# Side-chain replacements in a nanobody designed against a Photorhabdus protein

The target was the protein listed as "Photorhabdus luminescens subsp. laumondii TTO1 complete genome segment 6/17".

Target sequence: MKRLILILTAMLFTANAVAGTRSDDCADINGWNVQQVIQKAEQKGIIKSDNVDISKSASILLNEFPLKHNGRIITLNDGVEGEKLSTEVIKVSLFDKSRNSTVNIIAVTLVSNIECSLTDPSVIVIP

Starting nanobody (VHH), numbered sequentially along the chain: QLQLVESGGGLVQAGGSLRLSCTASGSTPSMGWFRQGPGKEREFVAYISYIGGSTYYADSVKGRFTISRDNAKNTLYLQMNSLKSEDTAVYYCAAGGLRKSPRMVWGKGTRVTVSS

A model of the two together, with the target as the first chain:
Amino acid sequence: MKRLILILTAMLFTANAVAGTRSDDCADINGWNVQQVIQKAEQKGIIKSDNVDISKSASILLNEFPLKHNGRIITLNDGVEGEKLSTEVIKVSLFDKSRNSTVNIIAVTLVSNIECSLTDPSVIVIP
Amino acid sequence: QLQLVESGGGLVQAGGSLRLSCTASGSTPSMGWFRQGPGKEREFVAYISYIGGSTYYADSVKGRFTISRDNAKNTLYLQMNSLKSEDTAVYYCAAGGLRKSPRMVWGKGTRVTVSS
């Protein structure tokens, strides 16, 4: 199904456009965002994915910002239905079984009002 | 509700090649492949991001497997070269993360058997 059937732009700044209103939307610990964070962290040598215990890990939404350029909200070009983009910041706390300790990661990724995990996340380790 | 259908599995001799396909019933952001070998837990194989097409591979498959996608066809591919007996597994297509359904969605899997 094409995305062009979405005529949600009539509610431009309702909860469905900028909400990030619940921490479980794109920050779900069992979601694709967290899986990408794990793989990115492994690529950077932060943690081995085999050592992650998801049952002792957590992910929370810290903030979400509409993506704007010159005052205009940026939309996803291939989704002619006006799919609005946002930057999402999540904190992922990964339990490392090999060290019996937690690694805290801030991840920044691009999302929209409909979709999570549009881009590869940028990650940084924090204390 | 998003549906994923894998195809392309089969029997292949060690050193051979196989190409898996996964067709999604609609557009989806990031997609990837996982696998589950006999008596093993499901493990990550590769993923590709929707924007930018960034790819990531498990160490065990780097240099041998190539993930790609055709967004116009909602189709994900896994080209598997230089296959080893350790690659024997059921291969699952995975996709996610819609805001209303942020969890990963899984296909039924396609079996790959690598004979020596």

All structures and effects on binding were computed from models of the complex, and none was measured.

(1) The predicted effect of Y56S with P102R was to weaken binding greatly. Binder Y56 had hydrogen-bonded to target K40 and D120 and lain against Q43, while binder P102 had rested on target D28. The variant could not be placed reliably on the target, so neither replacement could be singled out. The starting design remained the parent sequence.

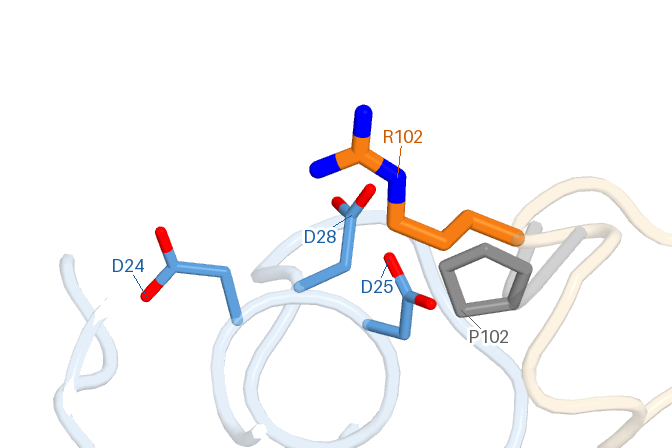
P102R is shown with target D24, D25 and D28, with the old side chain in gray, the new one in orange and target residues in blue. The close-ups each come from a single predicted structure, whose polar contacts are dashed; the discussion ignores those that don't recur across predictions.

(2) Variant Y56L/R103K was classed as affinity-enhancing in the prediction. Binder L56 gave up the tyrosine's hydrogen bonds and lay against Q39, K40 and Q43 of the target helix, while binder K103 preserved the salt bridge to target D28. Leucine may have suited the aliphatic stems of those long polar side chains, although the trial did not separate the replacements. Both entered the parent sequence.

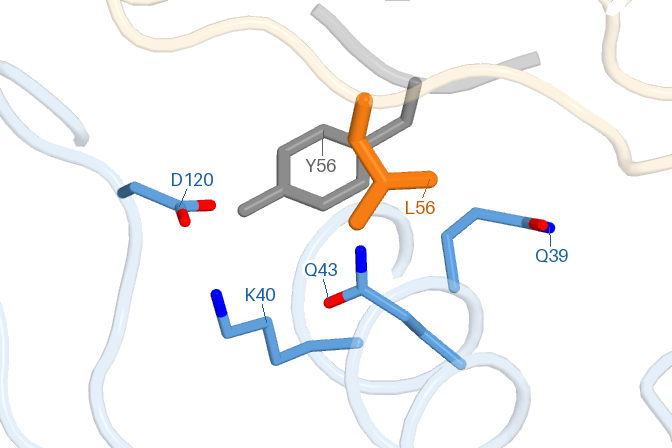
Y56L is shown with target Q39, K40, Q43 and D120.

(3) Modelled against the target, variant S54Y showed a large loss in affinity. Binder S54 had sat against target D120, whereas the tyrosine only grazed target L76 and L118. The nanobody shifted, and despite new contacts at G96 and L98, its P29 lost target E115 and its S30 lost target W32 and S117. The ring was probably too bulky for the original arrangement, and serine was retained.

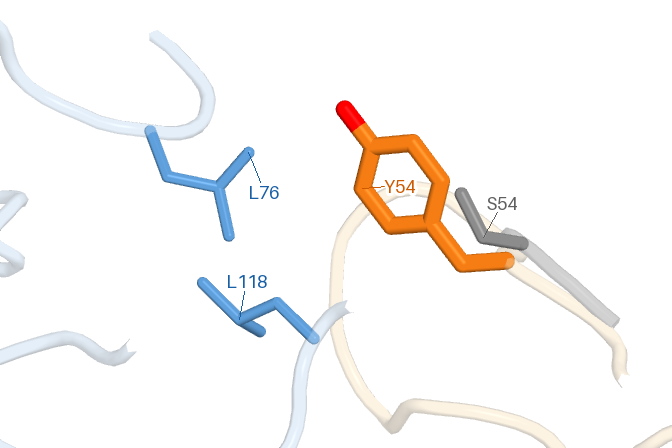
S54Y is shown with target L76 and L118, with the old binder laid onto the new pose.

(4) For the S49T variant, the interface was predicted to bind better. Binder T49 kept the serine's contact with target T119 and also reached D120, suggesting that the added methyl group filled a small space beside this loop. Elsewhere, binder R99 lost a salt bridge to target D24 and came near the like-charged target R22, without cancelling the gain. S49T was carried forward.

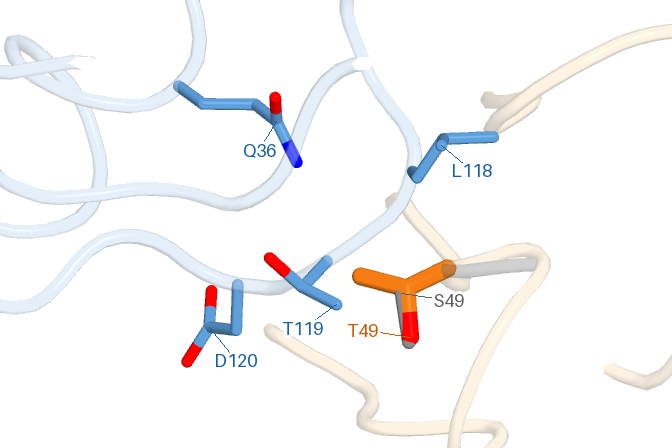
S49T is shown with target Q36, L118, T119 and D120.

(5) With P102E and K103H, the binder appeared in the model to hold the target far less tightly. Binder P102 had touched target D28 and binder K103 had formed a salt bridge with it, but the variant yielded no dependable pose. Adding an acid and removing a reliable positive charge beside an aspartate was plausibly unfavorable. The parent sequence was unchanged.

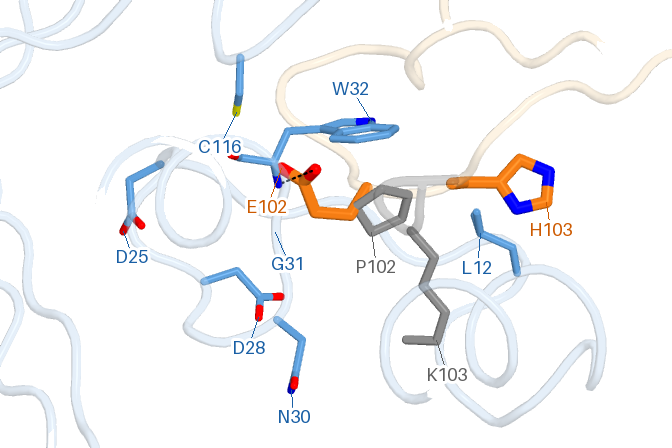
P102E and K103H are shown with target L12, D25, D28, N30, G31, W32 and C116.

(6) Introduced together, Y50R and G96D improved the predicted affinity. Binder Y50 had leaned on target L76. The arginine instead formed salt bridges with target D78, E83 and E115 and kept the backbone hydrogen bond to L118. Binder G96 had scarcely reached target W32, whereas the aspartate packed against W32 and C116 and hydrogen-bonded to the target backbone at C116 and S117, though close to the like charge of E115. Either replacement, or both, could have outweighed the packing lost at binder S54, A94 and R99. Both joined the parent sequence.

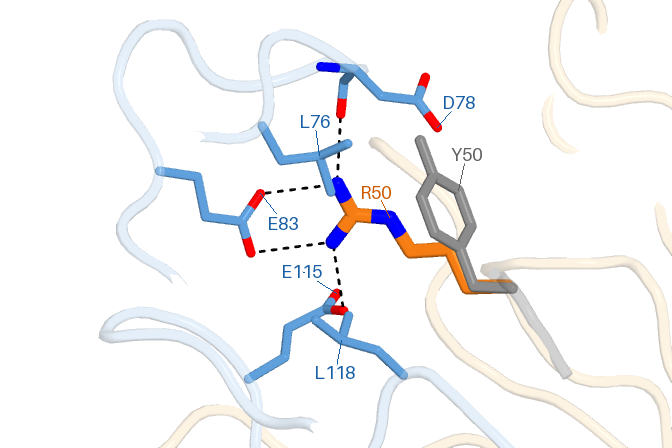
Y50R is shown with target L76, D78, E83, E115 and L118.

(7) The computed effect of L98G with P102N was to leave binding about as it was. Binder position 98 only brushed the target loop around I114, with or without its side chain. Binder P102 had no stable contact in this parent sequence, while the asparagine hydrogen-bonded to the backbone of target S23 and touched C26 and D28. These additions brought no evident net benefit, and the pair was not adopted.

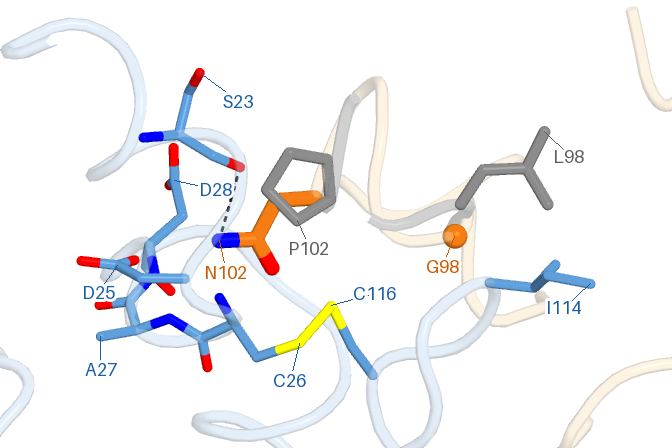
P102N and L98G are shown with target S23, D25, C26, A27, D28, I114 and C116.

(8) Variant R50A/R99Y was predicted to be affinity-lowering. Binder A50 lost the salt bridges to target D78, E83 and E115 and hardly reached L118. Binder R99 had paired with target E64 and E88 and lain along C26 and N113 to C116, whereas the tyrosine engaged only I114. Lost charge pairing was a likely cause, with each position's share unresolved. Both arginines were retained.

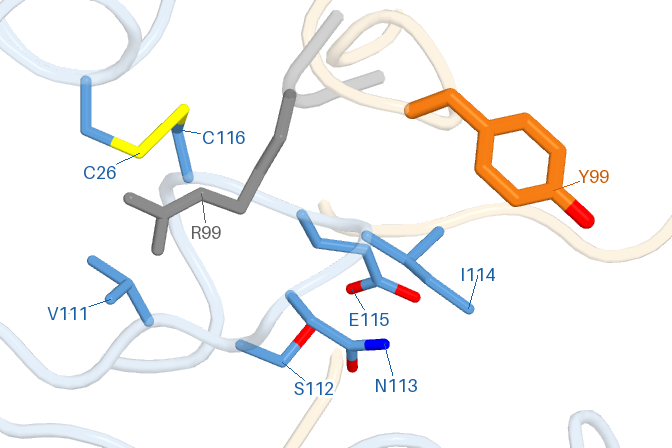
R99Y is shown with target C26 and V111 to C116.

(9) Evaluated against the target, variant P29R showed essentially no change in predicted affinity. Proline and arginine both rested against target E115, and the new positive charge formed no salt bridge. Binder L98 gained contact with target I114, to no apparent advantage. The parent sequence kept P29.

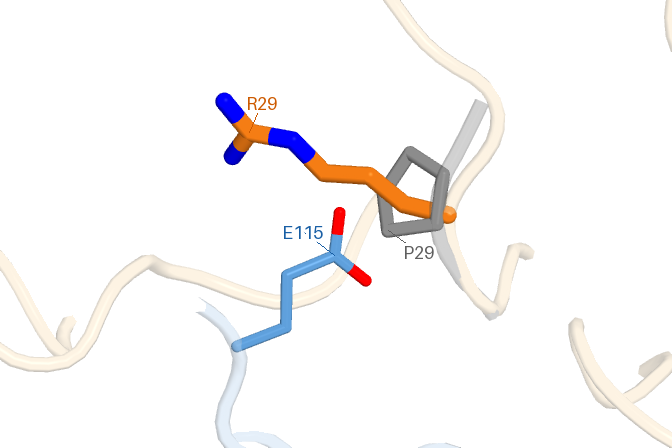
P29R is shown with target E115.

(10) For the G32V/A94W variant, the interface was expected to bind far worse. Binder G32 and A94 had each made only glancing contact with target W32, and no trustworthy complex emerged after their replacement. The larger side chains may have crowded the space for that tryptophan or disturbed the nanobody's own packing. Neither was kept.

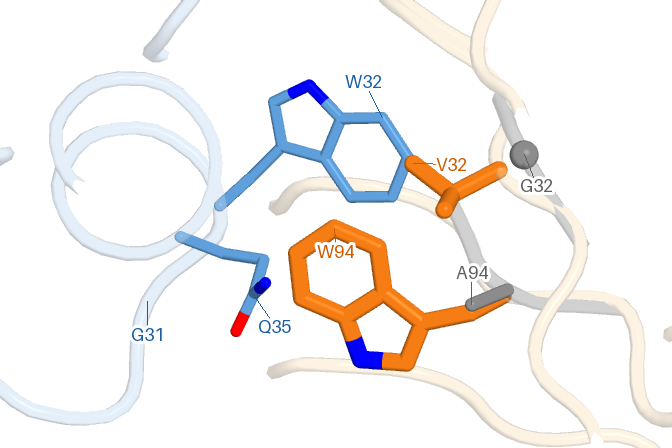
A94W and G32V are shown with target G31, W32 and Q35, with the variant laid onto the earlier design's pose.

(11) With L56Y, the modelled binder appeared to bind the target much less tightly. The restored tyrosine regained hydrogen bonds to target K40 and D120 but lacked leucine's packing against Q39 and K40. Binder T49 also lost target D120, and binder R50 lost its backbone hydrogen bond to target L118. This isolated reversal suggested that fit against the helix and adjoining loop mattered more than the tyrosine's hydrogen bonds. L56 stayed.

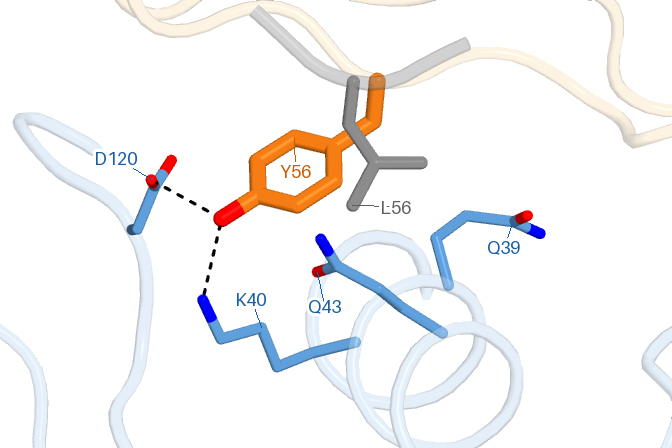
L56Y is shown with target Q39, K40, Q43 and D120.

(12) Introduced into the binder, P29V and G32S compromised the computed affinity. Binder V29 touched target E115 as proline had, and binder S32 made fuller contact with target W32 than glycine had. Even a small side chain may have crowded the tryptophan, but the contacts did not establish a cause. The parent sequence was retained.

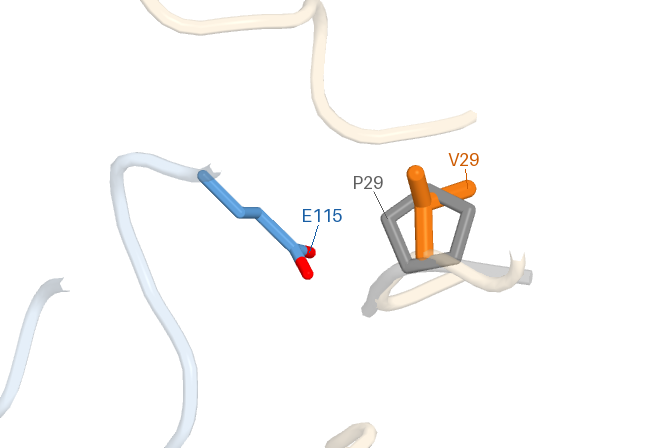
P29V is shown with target E115.

(13) What Y47E and A94L did to predicted binding was weaken it sharply. Binder E47 still touched target W32 and Q36, but it replaced the tyrosine's hydrogen bond to target D120 with a nearby like charge. Binder L94 pressed against target W32. Although binder S30 and Y57 gained hydrogen bonds, T49 and R50 lost their hold on target D120 and L118, respectively. Repulsion, crowding or both could have been responsible, and the pair was dropped.

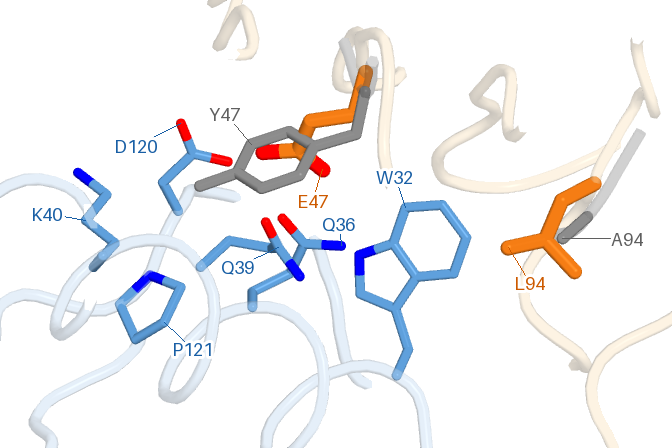
Y47E and A94L are shown with target W32, Q36, Q39, K40, D120 and P121.

(14) Variant R50G was classed by the calculation as affinity-lowering. Glycine lost the salt bridges to target D78, E83 and E115, along with the backbone hydrogen bond to L118. Binder D96 no longer lay near the like charge of target E115, but this did not compensate. The result supported a contribution from the arginine itself, though glycine's flexibility may also have mattered. R50 was kept.

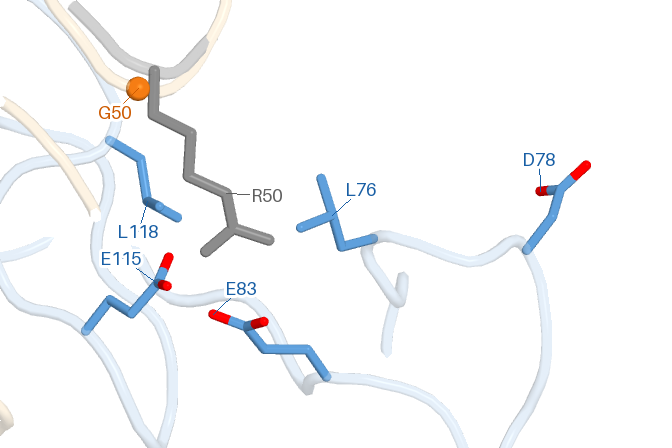
R50G is shown with target L76, D78, E83, E115 and L118.

(15) Modelled against the target, variant P29N/S101L showed a loss in affinity. Binder N29 maintained the contact with target E115, and binder position 101 had no persistent target contact as either serine or leucine. The contacts therefore did not explain the loss. Neither replacement was adopted.

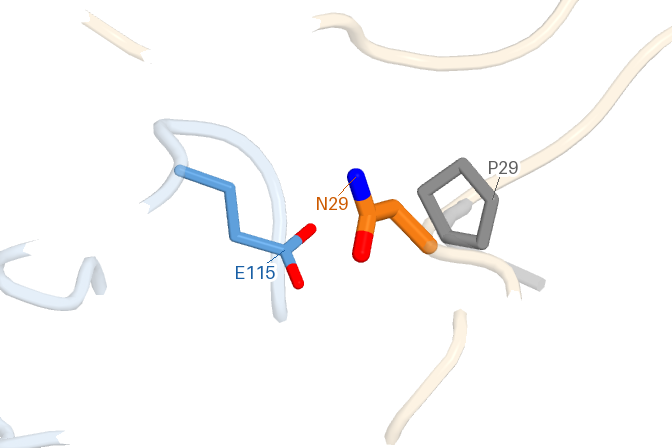
P29N is shown with target E115.

The best design was that of trial 6, carrying S49T, Y50R, Y56L, G96D and R103K. Its interface was modelled with confidence, and its predicted binding was far better than that of the starting nanobody.

Final sequence: QLQLVESGGGLVQAGGSLRLSCTASGSTPSMGWFRQGPGKEREFVAYITRIGGSTLYADSVKGRFTISRDNAKNTLYLQMNSLKSEDTAVYYCAADGLRKSPKMVWGKGTRVTVSS

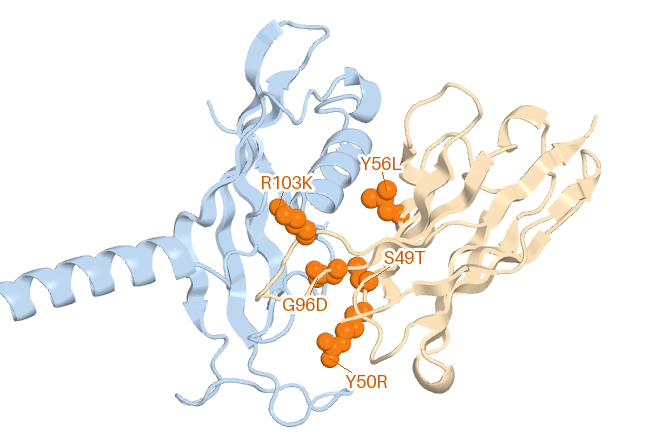
The final complex is shown with the target in pale blue, the binder in pale orange and the side chains that differ from the start as orange spheres.

Overall, the predictions favored positive binder side chains facing the target's acidic groups: R50 at D78, E83 and E115, R99 at E64 and E88, and lysine or arginine at 103 beside D28. Along the target helix they favored leucine over tyrosine at binder position 56, with binder F34, F44 and M104 supplying further packing that no trial varied. The target loop from C116 to D120 was held by binder S30, Y47, T49, I51 and D96, with threonine preferred to serine at 49, although D96 was never tested alone.

The predictions disfavored a bulky ring at binder position 54 and removal of the side chain at 50. On the less certain evidence of paired replacements, they also favored keeping binder positions 32 and 94 small around target W32, and avoiding acids at binder 47 and 102, near target D120 and D28. No variant that altered binder P29 improved predicted binding.